Nanobody variants against a Xenorhabdus cabanillasii protein

The target is a core-binding (CB) domain-containing protein: MRAAELERNGVSTQNDTEDLTVGDLLHKYLNDPDLGGKAGKTKKYVLNMLLDSDLSKLTLSELSVSHIIEYCKQRRSTGITPSTINHDVSYLTSVLKSAKPIYNIDYVSNPAYEARPLLIQMG

The starting nanobody, numbered sequentially, is the first reference: QVQLQESGGGLVQAGGSLRLSCAASGNISGIRVMGWYRQAPGKEREFVAAIFRDGDTIYADSVKGRFTISRDNAKNTVYLQMNSLKPEDTAVYYCASGGIQYWGQGTQVTVSS

Backbone model:
């Protein structure tokens, strides 16, 4: 048992470093001169659209495959093509991939990547 | 919650011009991008143009050089100036914001030959 774990059991947990949102990560990525700062206009558009969405308000630990699928279903219901939606999801995949190796955020999940096979099956 | 209302559609001859407006109201602080899509009968809804909060713009290839998107921040209104209209521009034009969570009801643009 780690000392930090014992300490957290006696005091309020998780607030110190953990509650970064999808939006916080998107901001870091878009402002990064080596990653999002080099993005073409289409990627910039998609990432800003994601920042405007309810997905961006979820914490990284809350973000799930089902959240990604629900977002994609919402997009599809407006008449947007599955191909366009898949490209949007691939941009989010890239952003989630950057969390640990680039920004040293303790997050290694990638619900956007995990959702892609299911989105292909669904259309 | 955001409400979007389009206006300015109508019937115009090929080569003509129209200006569409999209008035936004409600909880609109923090919106980073607003844009226009269009849907012709029997086709899927396609992207036309968007304007970012910083004033940068993006256009579909089919409308570059003919359409101009702009914004009046004091009125919370986005405009689409459509010049050199072609029959293939005929569609219902929709304003969108908020990661496509909010759409207007659409305004019909019909370009006759």

All structures and effects on binding here are computational predictions, not measurements.

1. Problem: Binder G30 in CDR1 grazes target D52, and F52 in CDR2 packs on target K44 and Y45. What does G30A + F52H do? Solution: It is predicted to weaken binding. A30 adds no contact, while H52 turns to hydrogen-bond with target N48, and salt bridges to target K41 and K44 are lost. Leaving the K44/Y45 surface may be the cost, though neither mutation is tested alone.

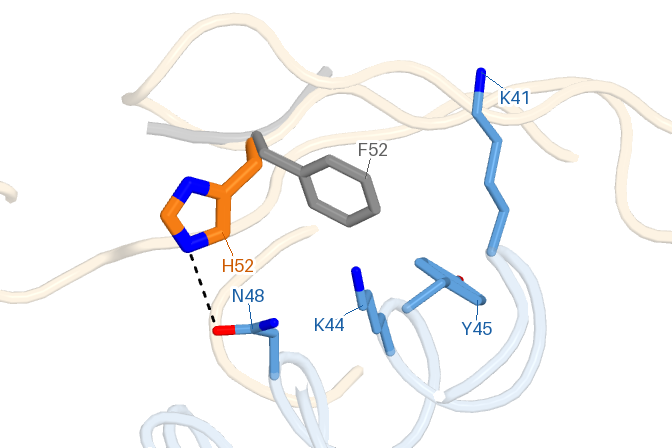
F52H near target K44, Y45 and N48, with the old side chain gray, the new one orange and target residues blue. Here and below, any dashes link polar atoms that lie close in one sampled model; only those that persist from model to model count as bonds in the text.

2. Problem: Binder I100 in CDR3 packs against target R75. How does I100D compare? Solution: It is expected to enhance affinity and becomes the reference. D100 forms a salt bridge with R75 and touches target I80, while the binder's G99 backbone hydrogen-bonds to target Y71. A carboxylate probably complements the arginine better than a hydrocarbon does.

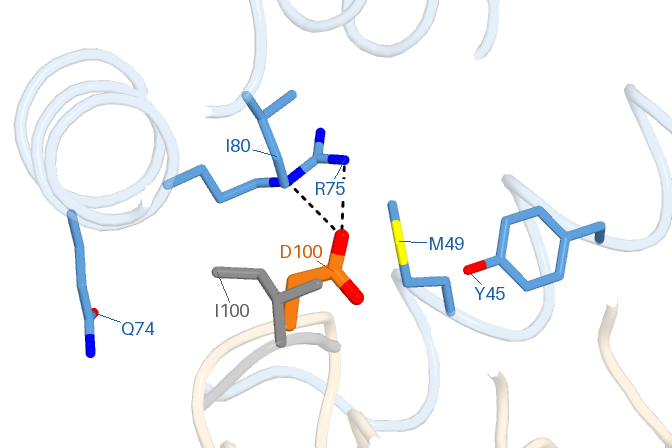
I100D with target Q74, R75 and I80.

3. Problem: Binder A50 in CDR2 rests on target Y45. What follows from A50I? Solution: The variant scores below the reference. I50 still meets Y45, but binder F47 loses that contact and V33 loses target M49. The larger, branched side chain may displace its neighbors.

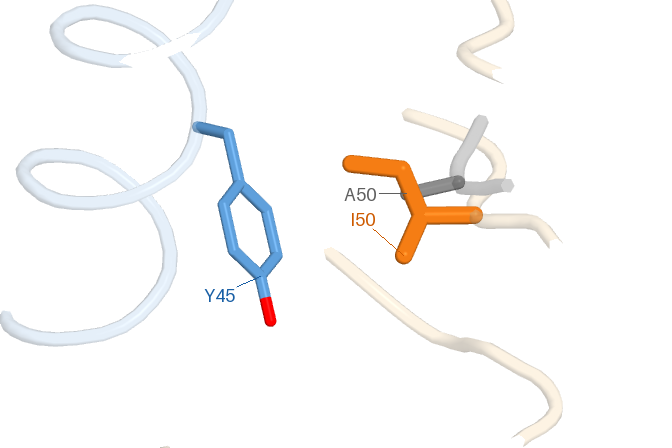
A50I with target Y45.

4. Problem: In CDR3, binder G98 skims target D52 and S53, D100 pairs with target R75, and Q101 contacts target S53, D54 and Y71. What of G98L + D100Y + Q101R? Solution: It is far inferior by the score, with no reliable binding arrangement. Removing the salt bridge while adding bulk and positive charge near R75 could be responsible.

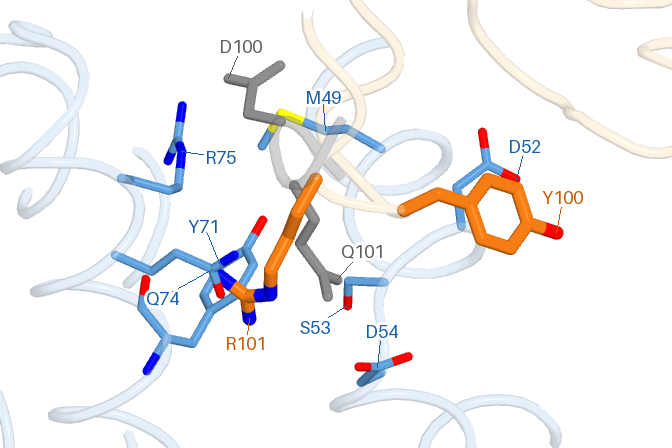
D100Y + Q101R overlaid on the reference pose, near target D54, Y71 and R75.

5. Problem: Binder A50 touches target Y45, and F52 now touches target K44, Y45 and N48. How does A50I + F52L fare? Solution: It is expected to hurt. I50 keeps Y45, but L52 reaches only K44, and binder F47 again leaves Y45. Shrinking residue 52 apparently does not offset the isoleucine.

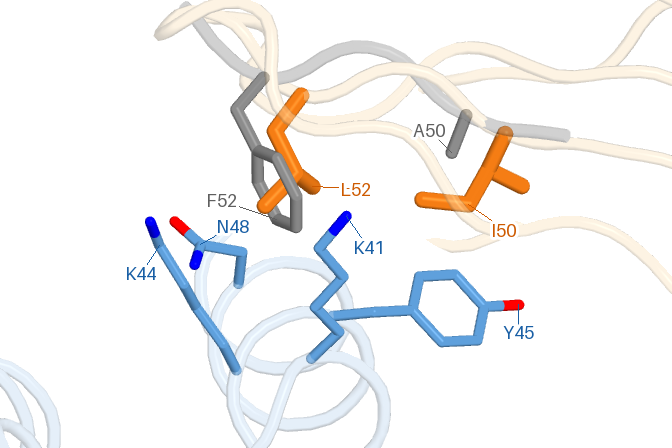
A50I + F52L with target K44, Y45 and N48.

6. Problem: What does F52L alone do to that binder residue's hold on target K44, Y45 and N48? Solution: The variant scores about level with the reference, which stays. L52 retains K44 and Y45, suggesting that an aromatic ring is dispensable and that A50I causes the previous variant's deficit.

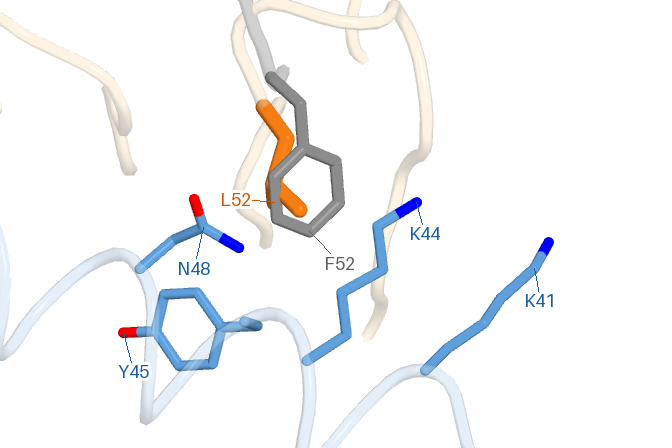
F52L with target K44, Y45 and N48.

7. Problem: Binder A50 and F52 share target Y45, while G98 only brushes target D52 and S53. What happens with A50I + F52L + G98V? Solution: It is predicted to strengthen binding, and all three mutations carry forward. I50 and L52 both pack on Y45, and V98 reaches target M49. Only G98V separates this from variant 5, so valine makes the difference here, plausibly through its nonpolar contact with methionine.

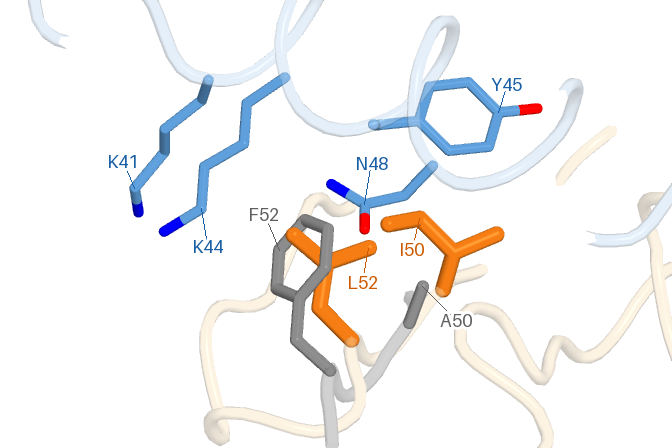
A50I + F52L with target K41, K44 and Y45.

8. Problem: Binder R32 in CDR1 hydrogen-bonds to target N48 and lies against N48, L51 and D52. Does R32Y help or hurt? Solution: It is expected to hurt. Y32 keeps the packing and hydrogen-bonds to target H27 instead. Farther away, binder R45 and G99 lose hydrogen bonds to target T78 and Y71, so the cost may lie outside the mutated site.

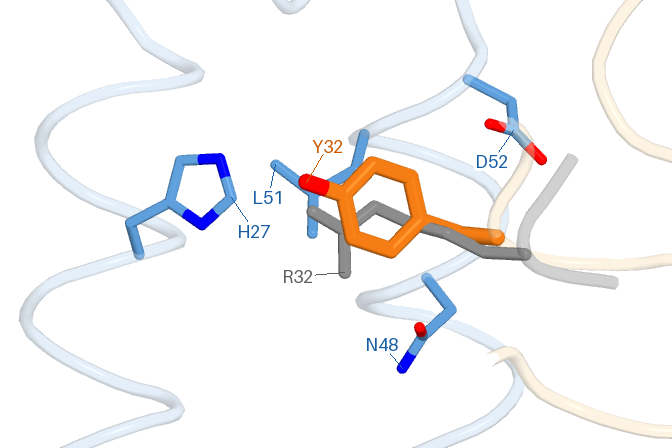
R32Y with target H27, N48, L51 and D52.

9. Problem: Binder Q101 now packs on target Q74 and R75. Where does Q101Y stand? Solution: It is inferior by the score. The ring adds contact with target Y71, but the same binder R45 and G99 hydrogen bonds disappear. Its bulk may disturb how the nanobody sits.

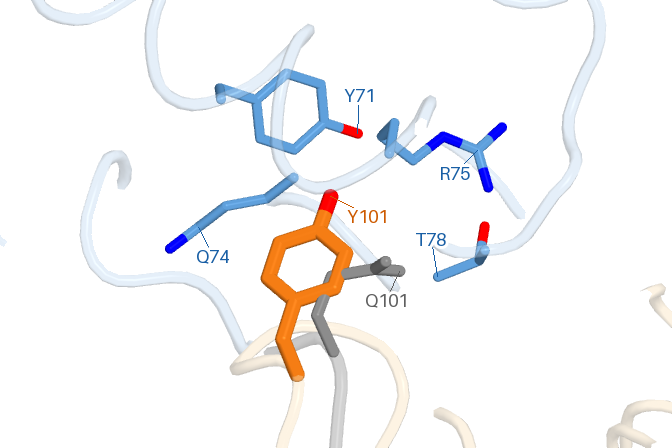
Q101Y with target Y71, Q74 and R75.

10. Problem: Binder I58 in CDR2 lies against target K41 and Y45. What is the effect of I58L? Solution: Predicted binding is essentially unchanged, and I58 stays. Leucine only grazes target K41, T42 and Y45, so snug packing here seems not to be critical.

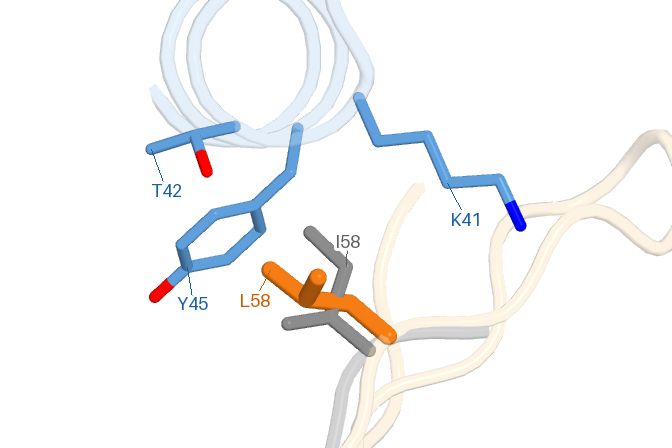
I58L with target K41, T42 and Y45.

11. Problem: What does Q101G do to the binder where glutamine meets target Q74 and R75? Solution: It scores far below the reference and yields no trustworthy complex. Glycine removes the side chain and may loosen CDR3. Taken with Q101Y, this suggests a preference for a medium-sized residue.

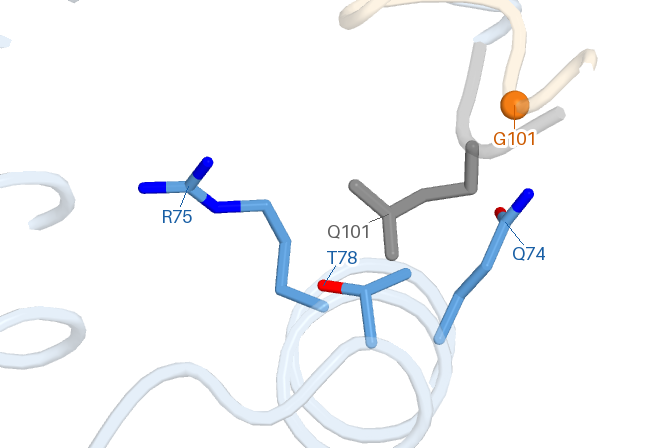
Q101G with target Q74, R75 and T78.

12. Problem: Binder I31 in CDR1 grazes target D52, the T57 backbone in CDR2 hydrogen-bonds to target K41, and I58 packs on K41 and Y45. How does I31L + T57M + I58V compare? Solution: It is expected to reduce affinity sharply. L31 and V58 keep similar contacts, but M57 loses the K41 bond and binder R32 loses its bond to target N48. These losses may contribute, but no single mutation can be blamed.

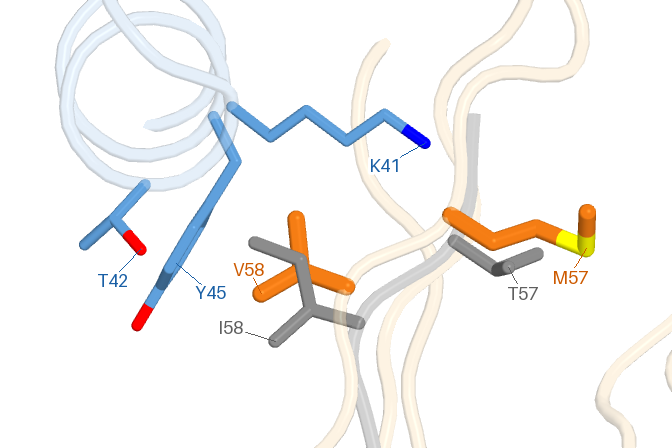
T57M + I58V with target K41, T42 and Y45.

13. Problem: Binder R32 contacts target N48, L51 and D52, L52 packs on target K44 and Y45, and binder D54 in CDR2 forms a salt bridge with K44. What follows from R32M + L52Y + D54Q? Solution: It is predicted to weaken binding greatly, and its placement is uncertain. Removing two charges while enlarging residue 52 may disrupt the fit along this helix.

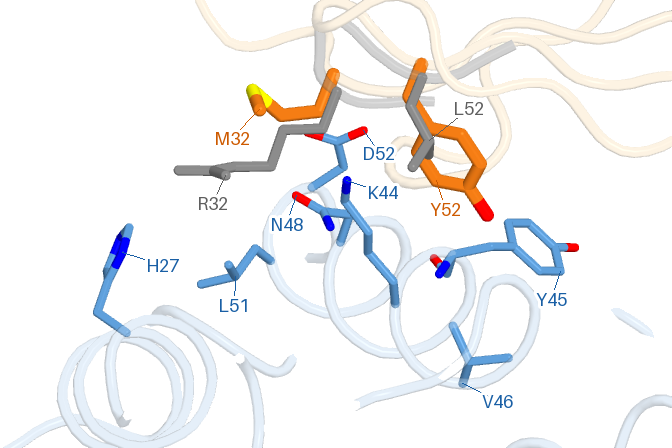
R32M + L52Y overlaid on the reference pose, near target K44, Y45, N48 and D52.

14. Problem: Binder R32 lies on target N48, L51 and D52, while S97 in CDR3 has no consistent target contact. What about R32Y + S97G? Solution: It is superior by the score and becomes the reference. Y32 adds packing on target H27, and G97 makes no steady contact. In the binder's framework, Y37 gains target T78 and E44 gains target G79 and I80. Since R32Y alone scores lower, S97G makes the difference, perhaps by letting CDR3 and the framework settle differently.

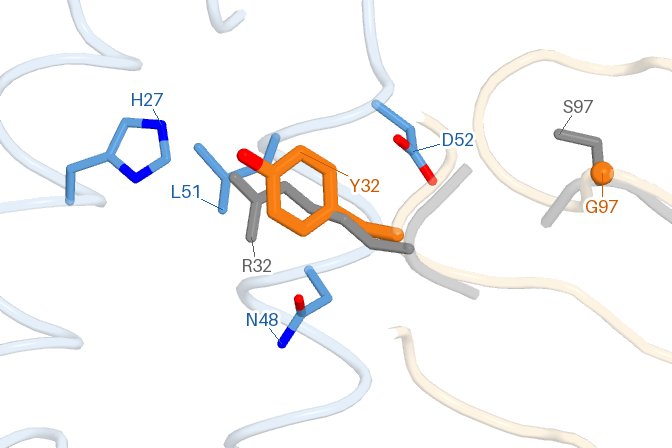
R32Y + S97G, shown around target H27, N48, L51 and D52.

15. Problem: Binder D54 pairs with target K44, T57 bonds to target K41, and G99 in CDR3 skims target M49, D52 and S53. How does D54E + T57A + G99N fare? Solution: It is expected to hurt badly. A57 keeps its backbone bond and N99 bonds to the M49 backbone, but the nanobody shifts. E54 loses the salt bridge and the newly gained framework contacts vanish, which probably outweighs the added bond.

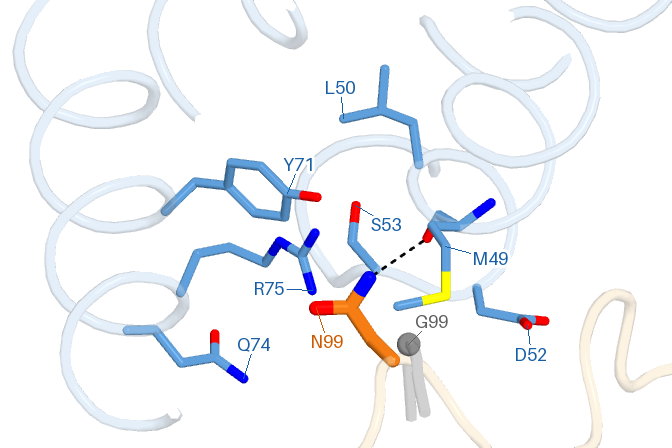
G99N with target M49, D52 and S53.

16. Problem: Binder V33 in CDR1 packs on target Y45, N48 and M49, and its backbone bonds to target D52. What does V33A do? Solution: The variant scores far below the reference, with no dependable docking. Alanine is probably too small to fill this central, largely nonpolar site.

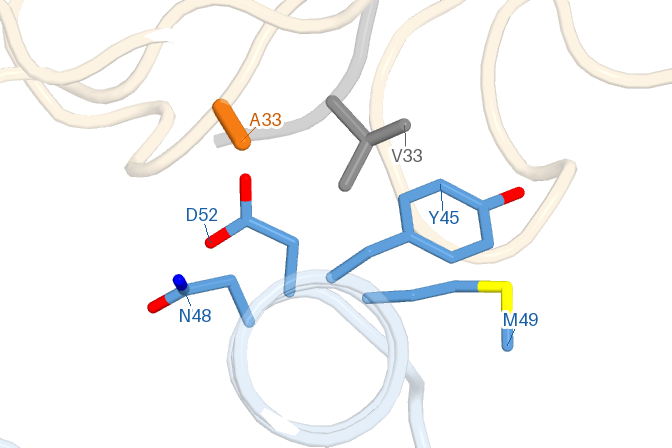
V33A with target Y45, N48, M49 and D52.

17. Problem: Binder D54 and T57 engage target K44 and K41, respectively. What is the result of D54F + T57D? Solution: It is expected to reduce affinity. The nanobody moves, placing F54 on target H27, L30, N31 and L51, while D57 has no stable partner. The new packing apparently cannot repay the loss of both lysine interactions and several framework contacts.

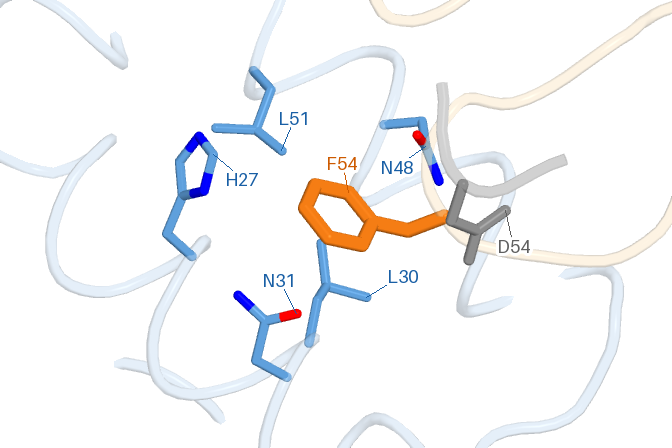
D54F near target H27, L30, N31 and L51, with the earlier binder overlaid on the new pose.

18. Problem: Binder I31 makes only glancing contact with target D52. How does I31F compare? Solution: It is far inferior by the score. F31 is just as peripheral, yet binder Y37 and E44 lose their contacts with target T78, G79 and I80. Local contacts do not explain this, though the shape of CDR1 may matter.

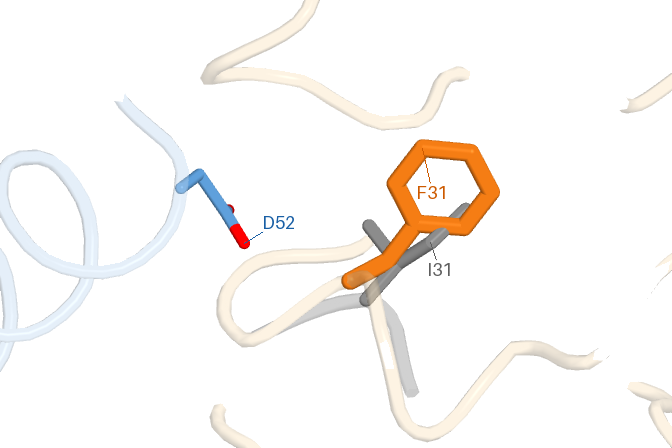
I31F with target D52.

19. Problem: Binder I50 packs on target Y45, D54 pairs with target K44, and D100 now sits against the like-charged target D52. What happens with I50L + D54I + D100E? Solution: It is predicted to weaken binding severely, leaving no credible pose. Isoleucine cannot form the K44 salt bridge, and glutamate keeps the negative charge, but the individual effects cannot be separated.

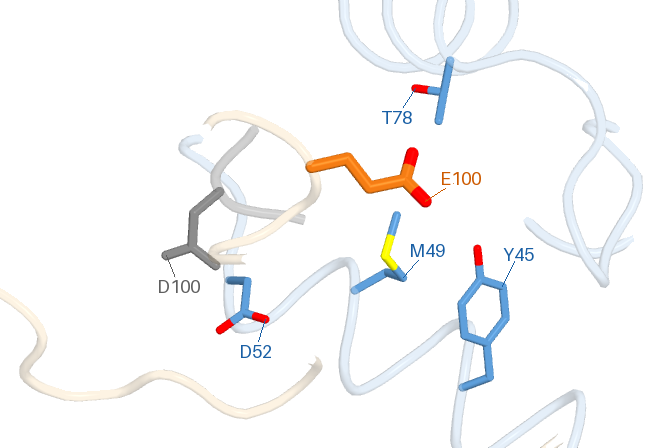
D100E overlaid on the reference pose, near target Y45, M49, D52 and T78.

The best design is variant 14, which carries R32Y + A50I + F52L + S97G + G98V + I100D and scores far above the start: QVQLQESGGGLVQAGGSLRLSCAASGNISGIYVMGWYRQAPGKEREFVAIILRDGDTIYADSVKGRFTISRDNAKNTVYLQMNSLKPEDTAVYYCAGVGDQYWGQGTQVTVSS

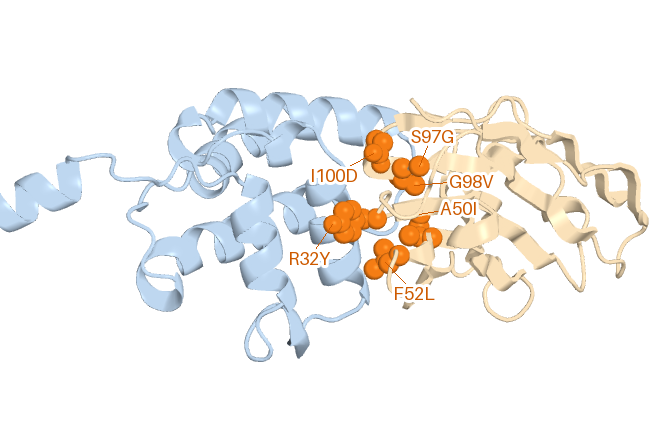
The final complex, with the target pale blue, the binder pale orange and side chains that differ from the start as orange spheres.

The predictions favor nonpolar cover over target Y45 and M49, supplied by binder V33, I50, L52, I58 and V98. I50 is accepted only in a variant that also brings V98. Likewise, Y32 on target H27, N48, L51 and D52 is favored only alongside G97. Acidic binder D54 and D56 meet target K44, while the T57 backbone holds target K41. Framework residues 37 and 44 to 47, with W103, line the target stretch from S77 to P82.

In CDR3, glutamine is preferred at 101, where it ends up bonded to target T78. Aspartate at 100 is favored over isoleucine, although its R75 salt bridge is absent from the final model. The predictions argue against shrinking V33, putting glycine or tyrosine at 101, or putting phenylalanine at 31. Every variant replacing binder D54 also scores lower, though always with other mutations. New local contacts tend not to pay when established ones are lost elsewhere.